# Shaping a minibinder against a mycobacterial YbaB/EbfC protein

The surface this binder covers is mostly helical, with exposed hydrophobic side chains bordered by charged residues and loops. It belongs to a YbaB/EbfC family DNA-binding protein from Mycobacterium, and the binder is a 69-residue design with two helices. All structures and binding effects described here are computed, and none is measured.

Target sequence: MTEAGTNRVGNRFDTAMSDDEYTAAFLKQTEMVQAAVAAFHADCERRSEELGPFGDDVQATLNRDGHLEDLYIDPTALTRYTHLELEDVITDALRGGAERLGAVLVETWHDHYEAENSPIRELLEE

Starting binder: SLRALLRLFLNNGFFYLFFGLLEELQEALEELKEAVEAKDEEKVVEKVEEIIEIAEEFRRFARRFRRRR

Co-folded model of the target and the binder:
Amino acid sequence: MTEAGTNRVGNRFDTAMSDDEYTAAFLKQTEMVQAAVAAFHADCERRSEELGPFGDDVQATLNRDGHLEDLYIDPTALTRYTHLELEDVITDALRGGAERLGAVLVETWHDHYEAENSPIRELLEE
Amino acid sequence: SLRALLRLFLNNGFFYLFFGLLEELQEALEELKEAVEAKDEEKVVEKVEEIIEIAEEFRRFARRFRRRR
Repeated sequence: MTEAGTNRVGNRFDTAMSDDEYTAAFLKQTEMVQAAVAAFHADCERRSEELGPFGDDVQATLNRDGHLEDLYIDPTALTRYTHLELEDVITDALRGGAERLGAVLVETWHDHYEAENSPIRELLEE
Repeated sequence: SLRALLRLFLNNGFFYLFFGLLEELQEALEELKEAVEAKDEEKVVEKVEEIIEIAEEFRRFARRFRRRR
């Protein structure tokens, strides 16, 4: 039987989590999100750095920021393509490299954000 | 053509901004932690709102790439 004011259950409500206990729980959750974001960041760096050159006759090497670090052009391509064709092949290699890098980063985001019980998703969906 | 190369260059700026947003998120989380420890309620609300905005920017970046799901 439950009575207001004198019920041990009612008095136990007064012994529920204090403001300090709620703060500590929130801080712990924040630290879990912080660790998850750090893991996501490291994974993005790892996957982006593992990518090699992209392309065939023209091979583009992009860094994690998408900046061109190196461009290789097969010497036979210089005689097989017109200037306009070579421009297009170079553009395609750069675009393909950038699209591959972008896909890796988006996939990494999905792996971490969409994961079951993701701390990042839990915090941001409040 | 030069226009095509410029458009590609602008798209590559996306990756620079992506890692910048990630660093901003990490900094905002550290500041949130500090605000919680200091019991600064106004700062806590401010940082949570910042983090939500950064997450929305991440979602917009993810949607920009047409990767099959």

Each mutant is built from and compared with the reference, the best design so far.

## Helix 1 and the connecting loop

Q26E/K33V is predicted to leave the stability of the complex about the same. Glutamate keeps the contacts of binder Q26, including a hydrogen bond to target H41. Valine trades a salt bridge with target E31 for contact with target L27, and binder E30 loses its hydrogen bond to target Q34. The starting design remains the reference.

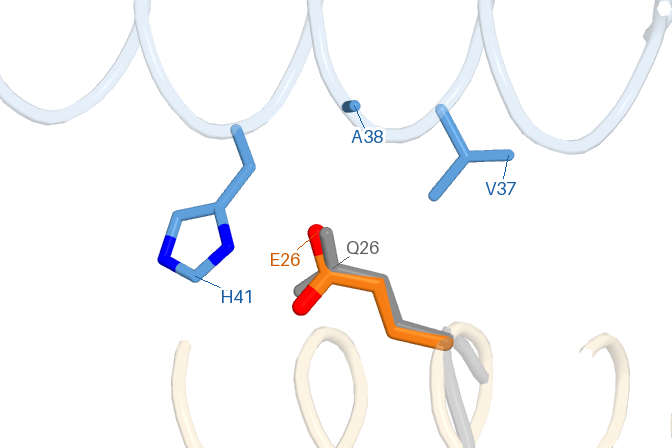
Q26E beside target V37, A38 and H41, with the old side chain gray, the new one orange and target residues blue. Dashes in these pictures mark polar contacts in a single prediction; only those that persist from model to model count as bonds in the text.

F15L/K39R is predicted to stabilize the complex and becomes the reference. Leucine retains target A98 and L101 from the wider patch that phenylalanine covered. In the binder's loop, lysine only grazed target D20, whereas arginine forms a salt bridge with it. That bridge may explain the gain, but neither replacement is tested alone.

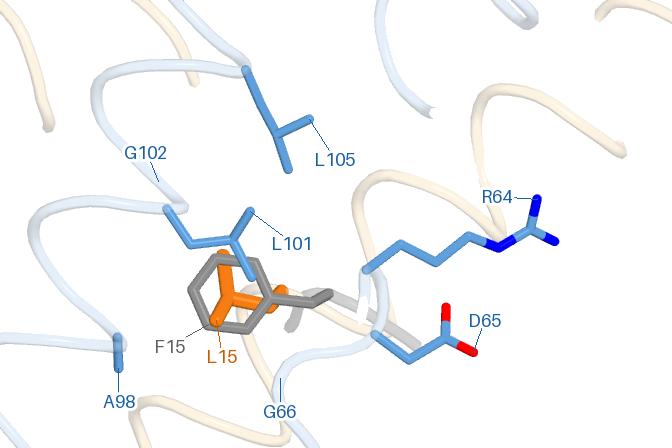
F15L among target R64, D65, G66, A98, L101, G102 and L105.

## The middle of the interface and its flanks

F58M is predicted to destabilize the complex severely, leaving no reliable binding geometry. Binder F58, on helix 2, rests against target W109 in the reference. A flexible methionine probably cannot supply the broad, rigid face of an aromatic ring, so F58 stays.

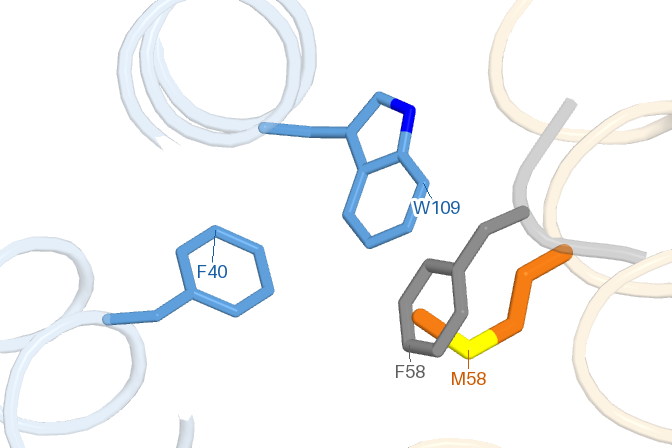
F58M near target F40 and W109, with the mutant laid onto the earlier design's pose.

For L22R/V36L, the prediction is strong destabilization, and the pair is dropped. The mutant has no dependable placement on the target. In the reference, binder L22 lies against target F40 and H41, and binder V36 against target F26 and L27. Burying a charge at position 22 is the likelier problem, since leucine at 36 preserves hydrophobic character.

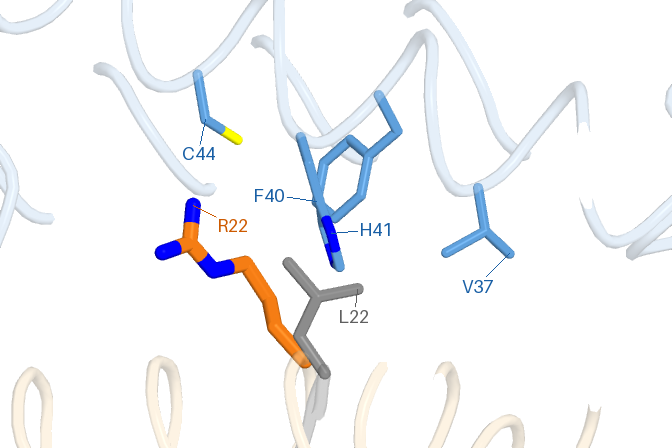
L22R beside target V37, F40, H41 and C44.

R39K/F58M is also predicted to destabilize the complex greatly and is discarded. It replaces the binder's partners for target D20 and W109, and its position on the target becomes uncertain. F58M has a similar effect alone, so this mutant says little about lysine at 39.

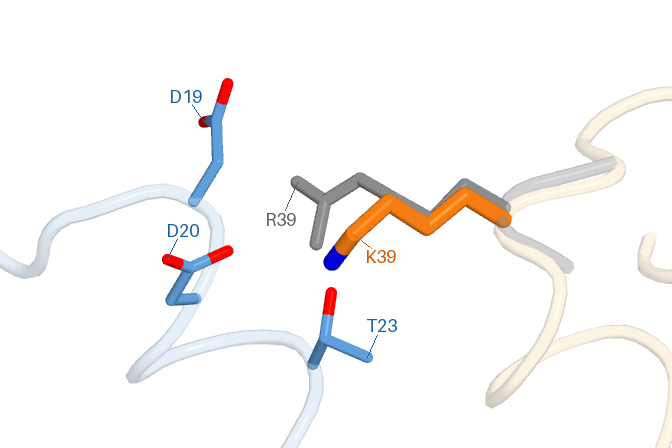
R39K near target D19, D20 and T23, with the mutant laid onto the earlier design's pose.

The single replacement F19W is predicted to stabilize the complex and is carried forward. Tryptophan keeps the phenylalanine's contacts with target H41, C44, R64 and L105, and also reaches target E45. Its ring NH, which phenylalanine lacks, can donate a hydrogen bond, and one appears to the backbone of target R64. Added surface and this bond plausibly account for the gain. Nearby, binder L15 shifts from target A98 to D65.

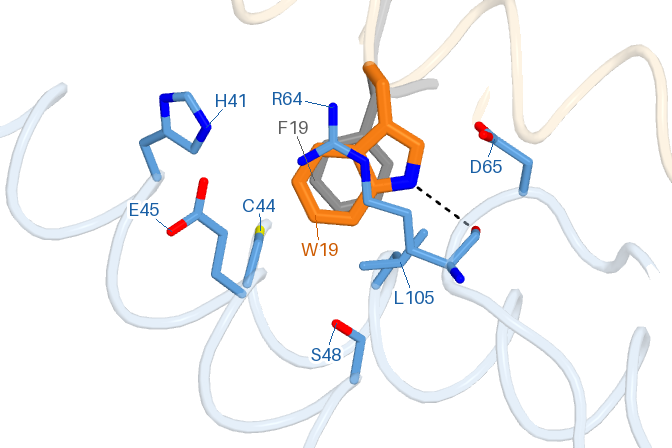
F19W among target H41, C44, E45, S48, R64, D65 and L105.

## Polar contacts and neighboring helix positions

With E23R/F61Y, predicted stability hardly moves, and the reference stands. Reversing the charge at binder position 23 removes a salt bridge to target R64, while tyrosine at 61 contacts target V106 as phenylalanine did. Binder R59 also loses a hydrogen bond to target Y113. Neither polar link appears essential.

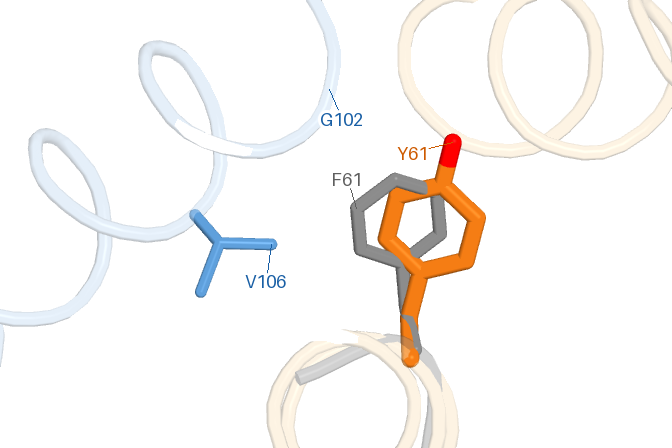
F61Y beside target G102 and V106.

N12D/E23R/E37Q is likewise predicted to be neutral and is not kept. Aspartate lacks the donor group of binder N12 and loses its hydrogen bond to the backbone of target G66. The bridge to target R64 disappears again, while glutamine at 37 still touches target L27. Binder Y16 loses its contacts, but binder F14 and I52 gain target V106 and L124, respectively, perhaps compensating.

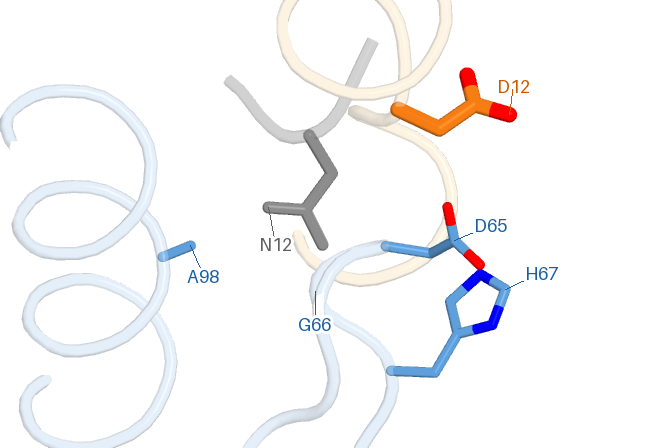
N12D near target D65, G66, H67 and A98.

L29Y/R68N is predicted to destabilize the complex sharply and is set aside. Binder L29 fits against target V33, Q34 and V37, whereas tyrosine leaves V37 and reaches target T30 and L123. Asparagine at 68 gives up a salt bridge to target E99. A poorly fitting ring, the lost charge pair or both could be responsible.

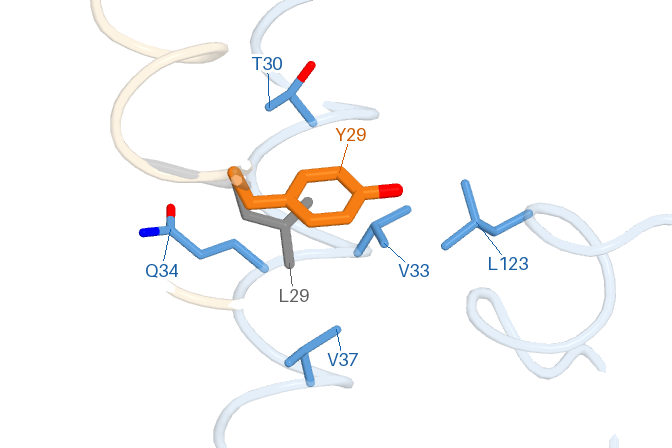
L29Y among target T30, V33, Q34, V37 and L123.

## Helix 2 and the ends of the target

Y16S/A55L is predicted to stabilize the complex, making it the new reference. Serine surrenders the tyrosine's contacts with target H67 and only brushes target D65. At binder position 55, alanine touched just target L124, while leucine also reaches target W109 and I120. Filling this hydrophobic space is a plausible source of the gain, although the replacements are not separated.

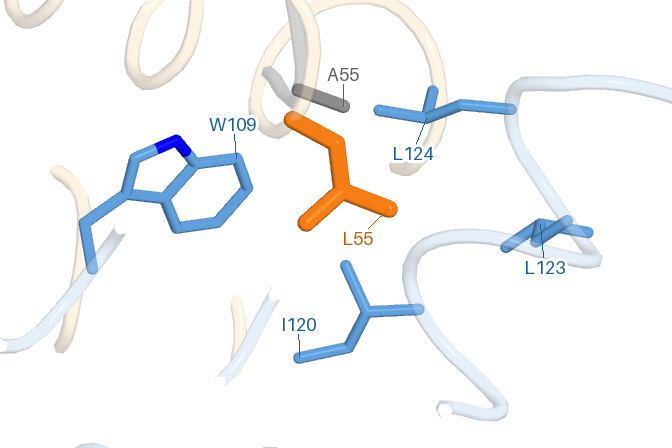
A55L against target W109, I120, L123 and L124.

E41F makes no appreciable difference to predicted stability and is not retained. Binder E41 has no persistent target partner, and phenylalanine merely skims target T23. The ring probably buries too little surface to matter.

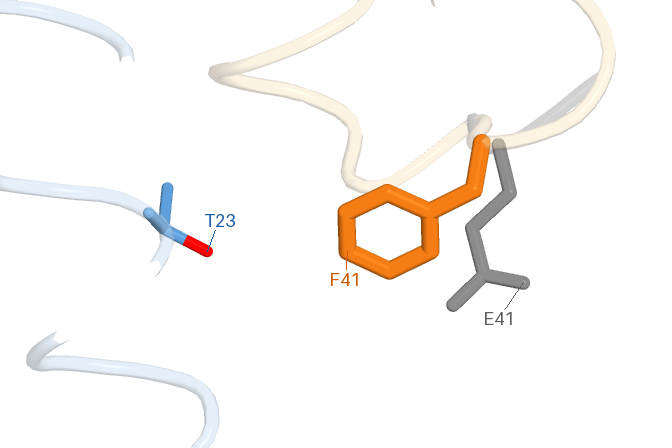
E41F near target T23.

The triple replacement N11I/V36L/V48Y is predicted to stabilize the complex and takes over as the reference. Isoleucine contacts target A98 and E99, where asparagine had no lasting partner. Leucine at 36 keeps target F26 and L27, and its tolerance here points further toward L22R as the earlier problem. Binder V48 scarcely reached target F26, but tyrosine lies against target V9, R12 and F26 and hydrogen bonds to R12. Elsewhere, binder R7 gains a salt bridge to target E99, while binder K33 loses its bridge to target E31. No single replacement can be credited.

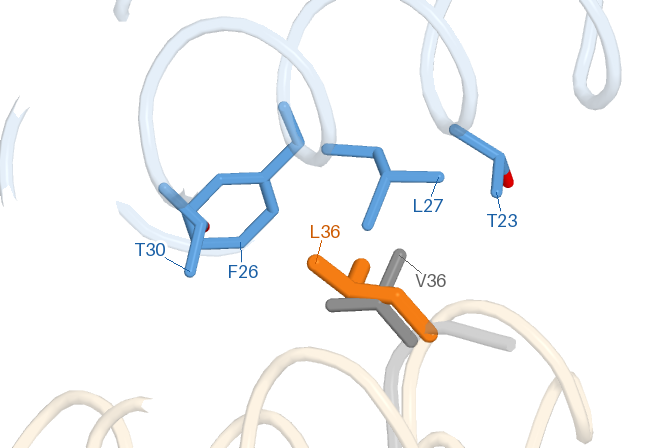
V36L beside target T23, F26, L27 and T30.

Predicted stability stays level with Q26E/V44I/R59G, so the reference is unchanged. Glutamate at 26 again preserves the hydrogen bond to target H41, and isoleucine touches target F26 as valine did. Glycine gives up most of the contact that binder R59 made with target W109, Y113 and L124. The contacts do not explain why that costs so little.

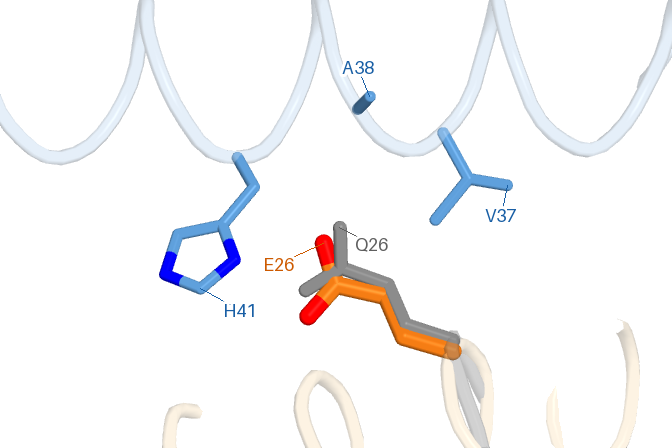
Q26E beside target V37, A38 and H41.

## Around the binder's C terminus

F65V/R69L is predicted neither to stabilize nor to destabilize the complex noticeably, and is left behind. Valine keeps target V106 but loses target G102 and A103, suggesting that the full ring is dispensable. Neither arginine nor leucine at binder position 69 holds a target contact.

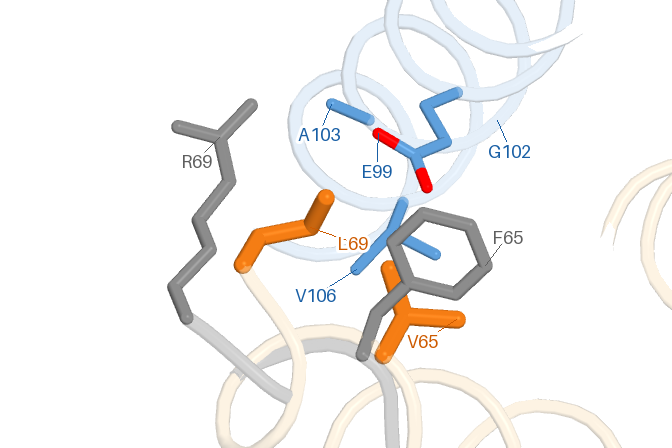
F65V and R69L near target E99, G102, A103 and V106.

R69M has essentially no predicted effect on stability, and arginine stays. Methionine makes only glancing contact with target E99, which binder F65 now also touches. This terminal position probably lies too far out to contribute much.

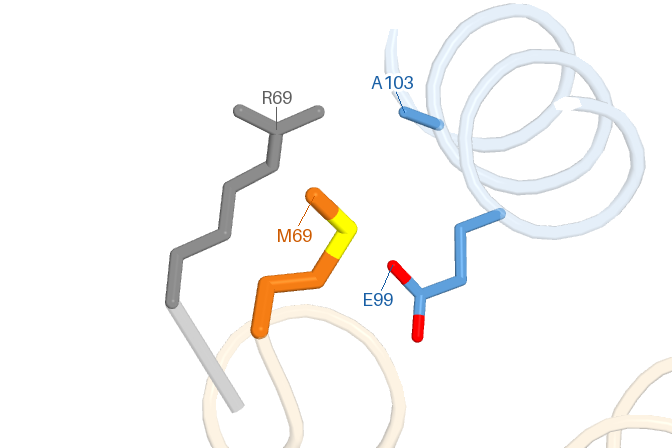
R69M near target E99 and A103.

For E56K/R59G/A62V, the complex is predicted to be about as stable as the reference, which is retained. Lysine loosens the contact of binder E56 with target L124, and glycine again sheds most of the arginine's contacts. Valine at 62 settles against target V106, W109 and H110, where alanine made only light contact with the first two. Gains and losses may cancel.

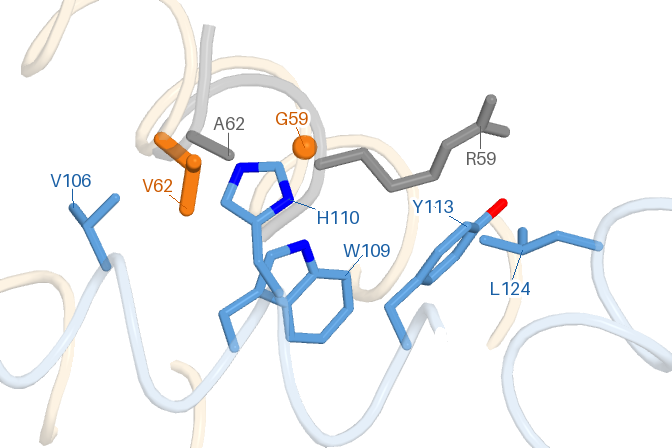
A62V and R59G near target V106, W109, H110, Y113 and L124.

## What this target wants from a binder

The best design carries N11I/F15L/Y16S/F19W/V36L/K39R/V48Y/A55L. It is predicted to form a far more stable complex than the starting design, with a confidently modelled interface.

Final binder: SLRALLRLFLINGFLSLFWGLLEELQEALEELKEALEARDEEKVVEKYEEIIEILEEFRRFARRFRRRR

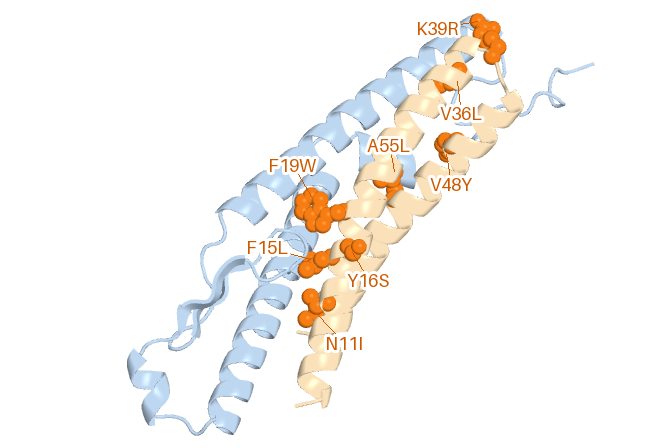
The final complex, with the target pale blue, the binder pale orange and side chains that differ from the start as orange spheres.

The predictions favor a continuous hydrophobic face. On binder helix 1, F18, L22, L25 and L29 cover the target's V33 to C44 stretch, and tryptophan at 19 adds both surface and a backbone hydrogen bond. On helix 2, they favor aromatic F58 against target F40 and W109.

Favored in combination with other replacements are aliphatic side chains at binder positions 11, 15, 36 and 55, tyrosine at 48 beside target R12 and F26, and arginine at 39 opposite target D20.

The predictions argue against methionine at binder position 58 and, less directly, against arginine at 22 and the L29Y/R68N pair. Several peripheral polar contacts appear expendable, and hydrophobic side chains at binder positions 41 and 69, which hardly reach the target, bring no predicted benefit.